Designing a minibinder against an Inovirus Gp2 family protein from Shewanella

Target sequence: MHITHADFFHYAGQDWKINNKSSGCYLNILNSLFKLIISYQQQHYRLLAIRYDLHQASSVDSNKRMTVFFRRLNKQLNAKYQGIDMRYAWVREQATANAPHYHILLLLNGQTVRHPHNISMICTKIWQEMSGSIFFPENLYYLVSRSDVRRLAQLIYRVSYFAKGKDKENRPEQTKNFSCSRCELKN

Starting binder sequence: MTDDDREFLREARRALRSDDPEVRAAARDFYARFGEDISSGNPDSDEDARLLTAFLRALQRNYPELRK

Backbone model:
């Protein structure tokens, strides 16, 4: 609904550079992504953030596959790792007459898992079992300690692209173009 | 060193002996940058992240259950 074309977004007392290409960024999506990332860092000393692109072979109108994917992933990660505390966000995009695709972000406890190898294999297996294909984008992951302001800024810039206005409105009525894990900020 | 680090390192060592020359090349590039100290391989740069991503893509091609 409300879109910003500014190069910076004010959150938690400072300005953060965002990837605001020509289509601008949705303010509600930016707000949710900042809340997700900042609240995670309040709860965990180290954050492992991983980006995947999930594609489908056919046009599916609902986002039910995202619910199933994250439920299966959460179950498998909790069975394999103690204290991984998975959080997530996704955006749905569909250009022209193509099937919709999803950009996803995982936030994981970086003290439990430090690199994406096993996570990537698990995600690939789950999504392929659901008849999808997964792509590993450039700069697949970020490992961010709480005090590492430079790395956090890099992660935020990369993830802010989720909020771009382009290709998000090609969807059935009542179908969301964004969702994320619930989180509460600490005062 | 975590159990996850050990598992990843075992997979990387196996990749050096892969029948796929692209997987072998990616594994050699990984070891040239990171050696046997996977803990020091935390990707603090865009170059390190690209190298690790290329290695993961090569491993994905080498897993039969991931190629279906």
């Amino acid at each position: 609904m409300h879109i910003t074309h500014a190069d910076f977004f004010h959150y938690a007392g400072q300005d953060w550079k965002i990837n605001n290409k020509s289509s601008g960024c949705y303010l509600n999506i930016l707000n949710s992504l900042f809340k997700l990332i900042i609240s995670y860092q309040q709860q965990h000393y180290r954050l492992l953030a991983i980006r995947y692109d999930l594609h489908q072979a056919s046009s599916v109108d609902s986002n039910k596959r995202m619910t199933v994917f994250f439920r299966r992933l959460n179950k498998q990660l909790n069975a394999k790792y103690q204290g991984i505390d998975m959080r997530y966000a996704w955006v749905r995009e569909q250009a022209t007459a193509n099937a919709p695709h999803y950009h996803i972000l995982l936030l994981l406890n970086g003290q439990t898992v430090r690199h994406p190898h096993n996570i990537s294999m698990i995600c690939t297996k789950i999504w392929q079992e659901m008849s999808g294909s997964i792509f590993f984008p450039e700069n697949l992951y970020y490992l961010v300690s709480r005090s590492d302001v430079r790395r956090l800024a890099q992660l935020i810039y990369r993830v802010s692209y989720f909020a771009k206005g382009k290709d998000k409105e090609n969807r059935p009525e009542q179908t969301k173009n964004f969702s994320c894990s619930r989180c509460e900020l600490k005062n | 060193m975590t159990d996850d680090d050990r598992e990843f390192l075992r997979e990387a060592r196996r990749a050096l002996r892969s029948d796929d020359p692209e997987v072998r090349a990616a594994a050699r590039d990984f070891y040239a940058r990171f050696g046997e100290d996977i803990s020091s391989g935390n990707p603090d740069s865009d170059e390190d992240a690209r190298l690790l991503t290329a290695f993961l893509r090569a491993l994905q091609r080498n897993y039969p259950e991931l190629r279906k």

All structures and binding outcomes here are predictions from modelled interfaces, not measurements.

1. In the starting binder, the first baseline, F8 rests on target H117, L56 on target P116, H117 and F136, and L66 on target T124 and K125. Is the combination F8→Y, L56→F and L66→Y harmful or helpful to predicted binding? Harmful, apparently, so the baseline stays. The variant cannot be placed reliably on the target. Three larger side chains may crowd the interface, but none can be blamed individually.

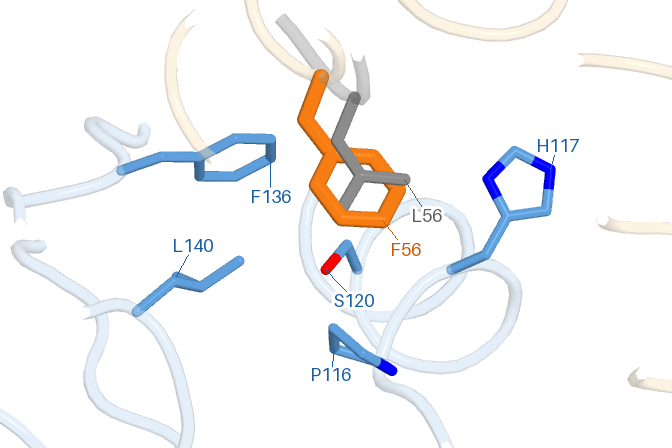
L56→F near target P116, H117 and F136, with the old side chain gray, the new one orange and target residues blue. Only one of the repeated predictions is pictured each time, with dashes for its possible hydrogen bonds; the text goes by what most predictions agree on, which may be fewer bonds.

2. Binder F8 lies against target H117, while the backbones of D44 and L66 hydrogen-bond to target R151 and Q128, respectively. Rank F8→Y, D44→K and L66→S against the baseline: which design is predicted to bind more strongly? The baseline is. No dependable pose emerges, though a lysine at position 44 could plausibly be repelled by target R151.

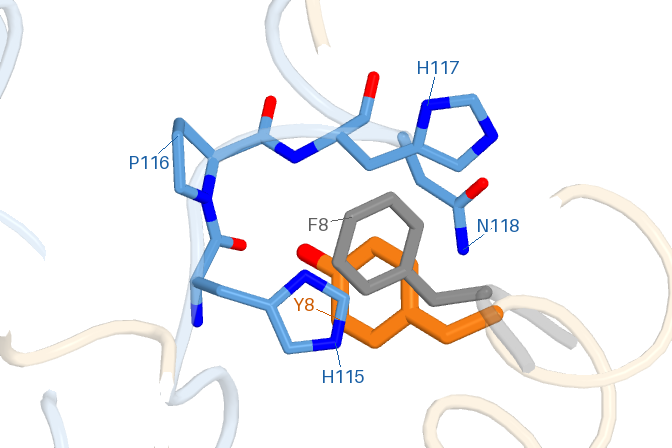
F8→Y, overlaid on the baseline pose, beside target H115, P116, H117 and N118.

3. Binder D46 only grazes target N139, and K68 only grazes target Q128. Does predicted binding rise after D46→S and K68→H? No, it falls. The variant's position on the target is uncertain, and such faint original contacts do not explain the decline.

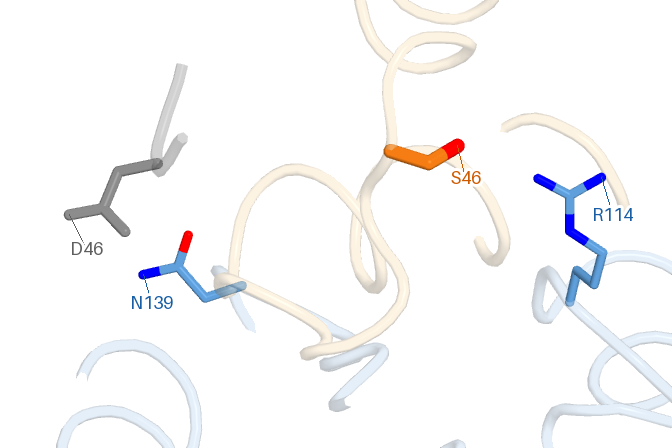
D46→S, overlaid on the baseline pose, with target R114 and N139.

4. Binder R50 brushes target N139, while L66 lies on target T124 and K125 and bonds through its backbone to Q128. Is predicted binding diminished with R50→E and L66→A? No, it is about the same, and the baseline is kept. E50 sits near the like charge of target E138, and A66 hardly reaches target Q128. The leucine's packing seems dispensable here, unless the two replacements offset each other.

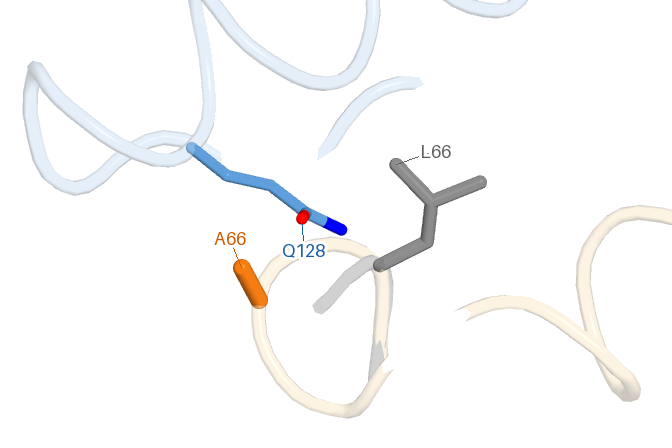
L66→A beside target Q128, with the old binder overlaid on the new pose.

5. Binder F8 leans on target H117, D48 has no stable partner, and R67 skims target Q128. Are F8→V, D48→S and R67→L together harmful or helpful to predicted binding? Helpful, apparently, and this variant becomes the baseline. V8 still meets target H117, S48 brushes target Y141, and L67 makes no lasting contact. Nearby packing rearranges, with binder F34 reaching target H115. A smaller residue at position 8 may let the helices settle better, although the trial does not isolate it.

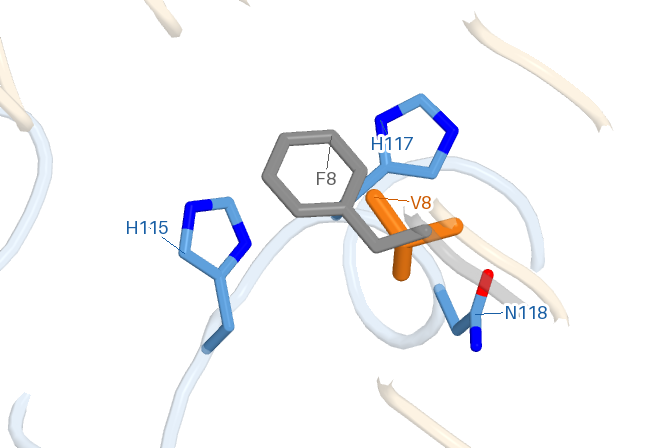
F8→V with target H115, H117 and N118.

6. Binder E7 forms a salt bridge with target K80 and touches N118, R57 engages target F136 and E138, and L67 has no partner. Rank E7→A, R57→K and L67→F against the baseline: which design binds more strongly in the model? The variant appears far stronger and is carried forward. A7 only grazes target H117, K57 keeps the hydrogen bond to the target F136 backbone and the salt bridge to E138, and F67 settles on target F136. Binder D44 also gains salt bridges to target R46 and R114. The added packing and charge pairing may both contribute.

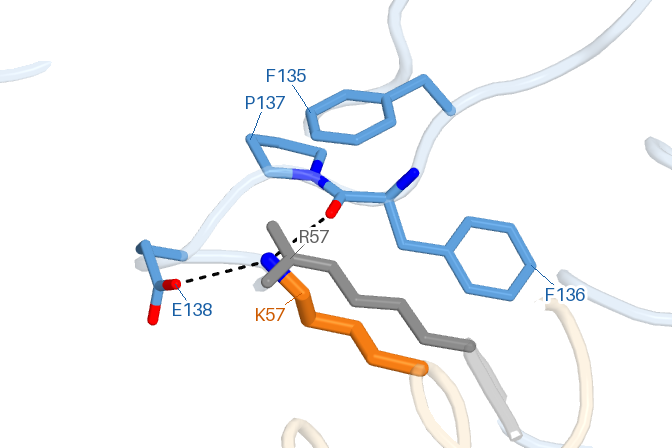
R57→K alongside target F135, F136, P137 and E138.

7. Binder E11 touches and hydrogen-bonds to target H117, and F67 rests on target F136. Does predicted binding rise after E11→L and F67→L? Yes, it rises, and both replacements enter the baseline. Each leucine packs against its predecessor's partner, while binder D44 loses its salt bridge to target R46. Nonpolar contact may suit the histidine ring better than a charged group that is costly to shield from water, but either leucine could be responsible.

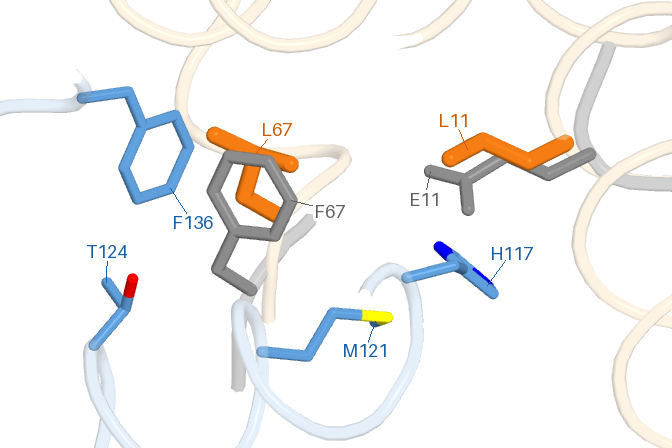
F67→L and E11→L with target H117, M121, T124 and F136.

8. Binder D5 pairs with target R114 and hydrogen-bonds to H115, A7 skims target H117 and N118, and A49 sits on target Y141. Is predicted binding diminished with D5→N, A7→L and A49→I? Yes, greatly. L7 and I49 keep their partners, and N5 preserves the hydrogen bond but, being neutral, loses the salt bridge. The binder shifts, and its D4 parts from target Y81 and N118. Lost charge, added bulk or both may unseat the first helix.

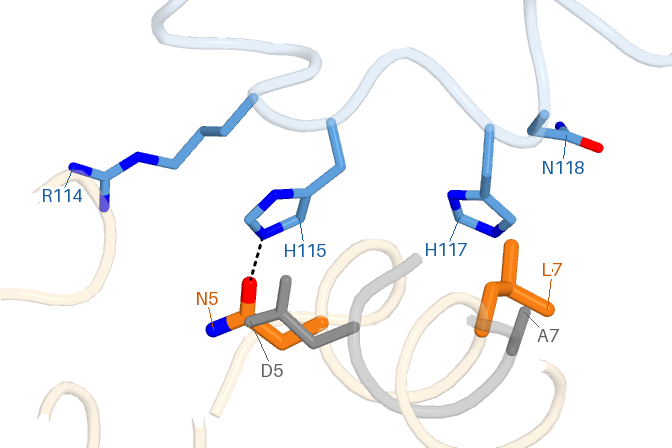
D5→N and A7→L near target R114, H115, H117 and N118.

9. Binder F34 brushes target H115, D46 forms salt bridges with target R150 and R151, and L67 lies on target F136. Are F34→Y, D46→N and L67→Y harmful or helpful to predicted binding? Very harmful, apparently. Y34 remains marginal and Y67 adds contact with target M121 and T124, but N46 manages only a hydrogen bond to target R151. Binder L11 also leaves target H117. The extra packing probably cannot repay these losses, particularly the charge pairs.

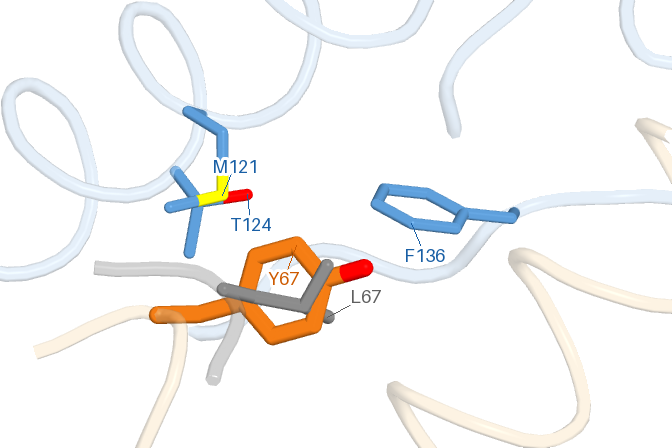
L67→Y with target M121, T124 and F136.

10. Binder D5 bonds to target R114 and H115, L52 nestles against target H115 and Y141, and T53 meets target L140. Rank D5→L, L52→I and T53→K against the baseline: which design is expected to bind more strongly? The baseline, by a wide margin. Without a trustworthy pose the cause is uncertain, but leucine cannot make the aspartate's polar bonds, and lysine brings a charge to a nonpolar contact.

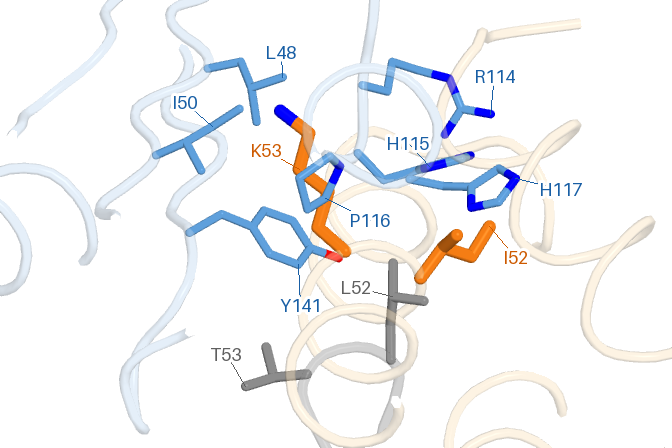
L52→I and T53→K, overlaid on the baseline pose, near target H115, P116, H117 and Y141.

11. Binder D5 and D44 both form salt bridges with target R114, and L56 rests on target F136. Does predicted binding rise after D5→Y, D44→H and L56→M? No, it falls sharply. Y5 lies against target R114 and H115, H44 hydrogen-bonds to target Y141 and the R114 backbone, and M56 stays on target F136. Both salt bridges are gone, which suggests that the new contacts are poor substitutes for negative charge.

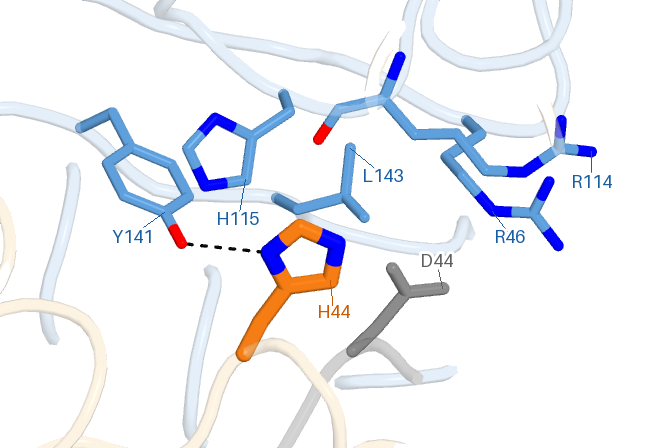
D44→H among target R46, R114, H115, Y141 and L143.

12. Binder D5 engages target R114 and H115, D44 contacts target R114, L143 and R151, and T53 touches target L140. Is predicted binding diminished with D5→A, D44→E and T53→S? Yes, severely, and no reliable arrangement is found. Glutamate keeps the charge at position 44, so the cause may be its extra length, the missing acid at position 5 or the methyl group lost at position 53.

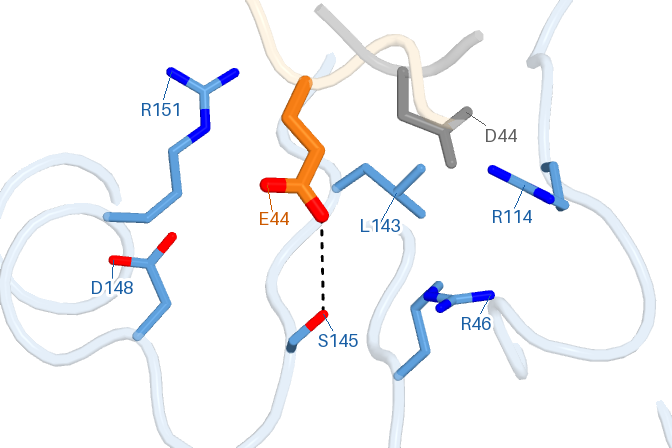
D44→E with target R46, R114, L143 and R151.

13. Binder A7 lightly touches target H117 and N118, while D44 holds target R114, L143 and R151. Is pairing A7→E with D44→G harmful or helpful to predicted binding? Very harmful, apparently. E7 gains a hydrogen bond to target N118, but G44 has no persistent contact. Glycine removes the charge and may loosen the loop. The glutamate could share the blame, since its removal was part of the gain in trial 6.

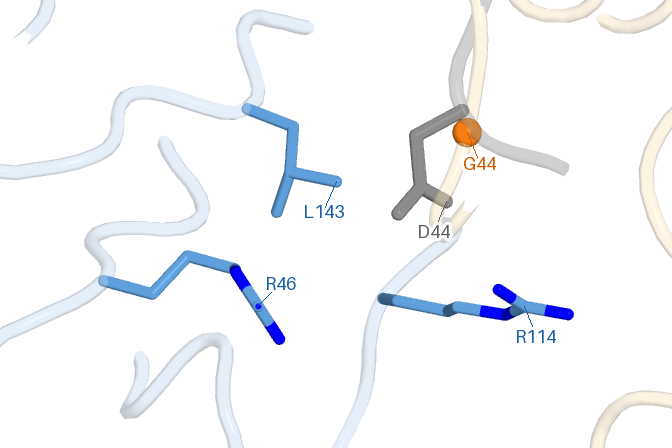
D44→G near target R46, R114 and L143.

14. Binder L52 sits against target H115 and Y141, and K57 bonds to the target F136 backbone and pairs with E138. Rank L52→F and K57→R against the baseline: which design has the stronger predicted binding? The baseline does. F52 spreads over target H115, P116, H117 and L140 but leaves Y141, while R57 keeps the backbone bond without the salt bridge. Binder D44 also loses target R114. The larger side chains seem to gain packing at the expense of polar bonds.

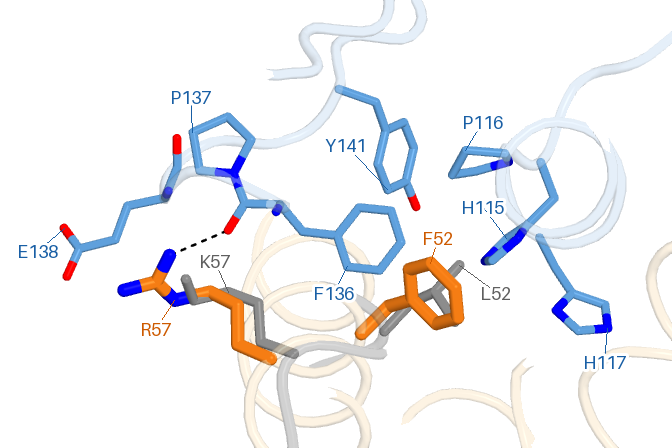
K57→R and L52→F with target H115, H117, F136, E138 and Y141.

15. Binder A7 is at the fringe of target H117 and N118, and D44 meets target R114, L143 and R151. Does predicted binding rise after A7→L and D44→M? No, it drops steeply. M44 keeps contact with target L143 and the backbone bond to R151, but loses R114, pointing again to charge. L7 adds no contact, yet may also matter: as in trial 8, which included it, binder D4 loses target Y81 and N118.

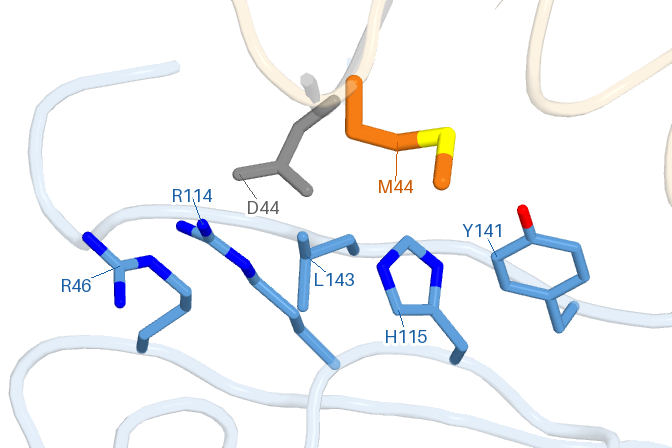
D44→M beside target R46, R114, Y141 and L143.

16. Binder A7 grazes target H117 and N118, F34 grazes target H115, and Q60 hydrogen-bonds to the backbone of target I134 and F136. Is predicted binding diminished with A7→Y, F34→E and Q60→Y? Yes, by a large amount. Y7 lies on target H117, Y60 scarcely reaches it, and E34 has no stable partner. The binder moves, pulling V8 off target H117 and L56 off target F136. Losing the glutamine amide, which can both donate and accept backbone hydrogen bonds, is a likely contributor.

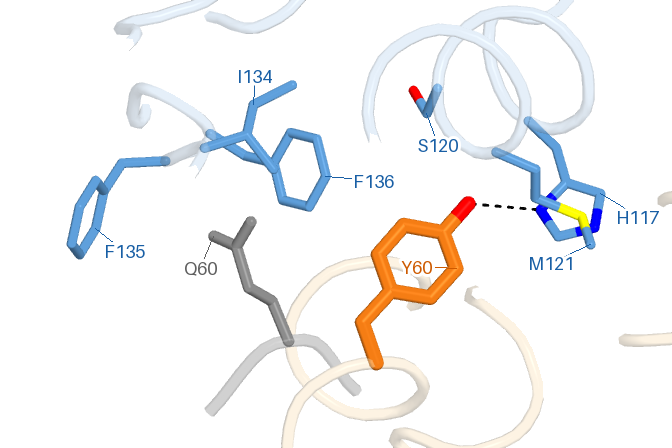
Q60→Y with target H117, I134, F135 and F136.

17. Binder V8 rests on target H115 and H117, and K57 engages target F136 and E138. Are V8→R and K57→R harmful or helpful to predicted binding? Strongly harmful, apparently. R8 still touches target H115 but brings its positive charge close to target R114. R57 again lacks the salt bridge, and binder D4 loses target Y81 and N118. Repulsion at position 8 may explain why the loss exceeds that in trial 14.

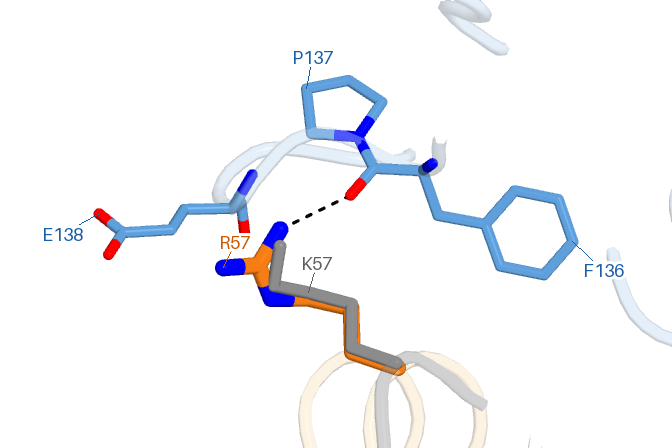
K57→R beside target F136, P137 and E138.

18. Binder L11 lies on target H117, F34 skims target H115, and D46 pairs with target R150 and R151. Rank L11→F, F34→Y and D46→T against the baseline: which design is predicted to bind more strongly? The baseline, by far. The variant has no dependable pose. As in trial 9, removing the acid at position 46 is a plausible cause, though both trials also contain F34→Y, and F11 may be too bulky.

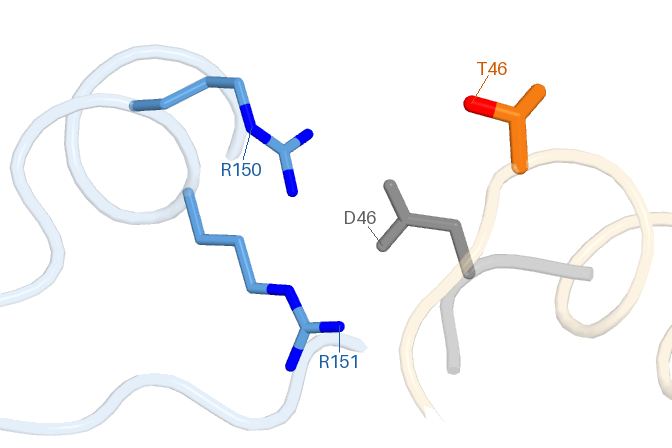
D46→T, overlaid on the baseline pose, with target R150 and R151.

The best design overall comes from trial 7 and carries E7→A, F8→V, E11→L, D48→S, R57→K and R67→L relative to the start. It is predicted to bind far better than the starting binder, and its interface is modelled with confidence.

Final binder sequence: MTDDDRAVLRLARRALRSDDPEVRAAARDFYARFGEDISSGNPDSDESARLLTAFLKALQRNYPELLK

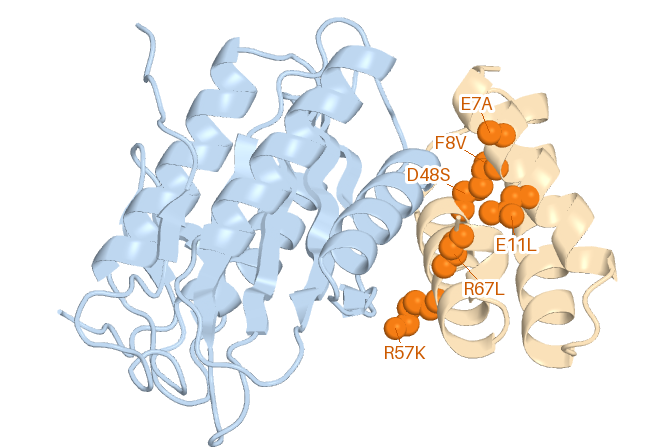
The final complex, with the target pale blue, the binder pale orange and the side chains that differ from the start as orange spheres.

Against this target, the predictions favor acidic side chains facing its arginines: binder D5 and D44 at target R114, and binder D46 at target R150 and R151. They also favor modestly sized, mostly nonpolar packing residues. Binder V8 and L11 cover target H117, A49 and L52 meet target Y141, T53 meets target L140, and L56 and L67 lie on target F136. Polar contacts complete the interface, with binder D4 bonding to target Y81 and N118, Q60 to the target backbone at I134 and F136, K57 to target E138 and the F136 backbone, and K68 to target Q128.

The predictions argue against removing the acids at binder positions 5, 44 and 46, putting positive charge near target R114, choosing arginine over lysine at binder position 57, or adding bulk at binder positions 7, 8, 52 and 60. Every trial combines replacements, so each preference for a single position remains an inference.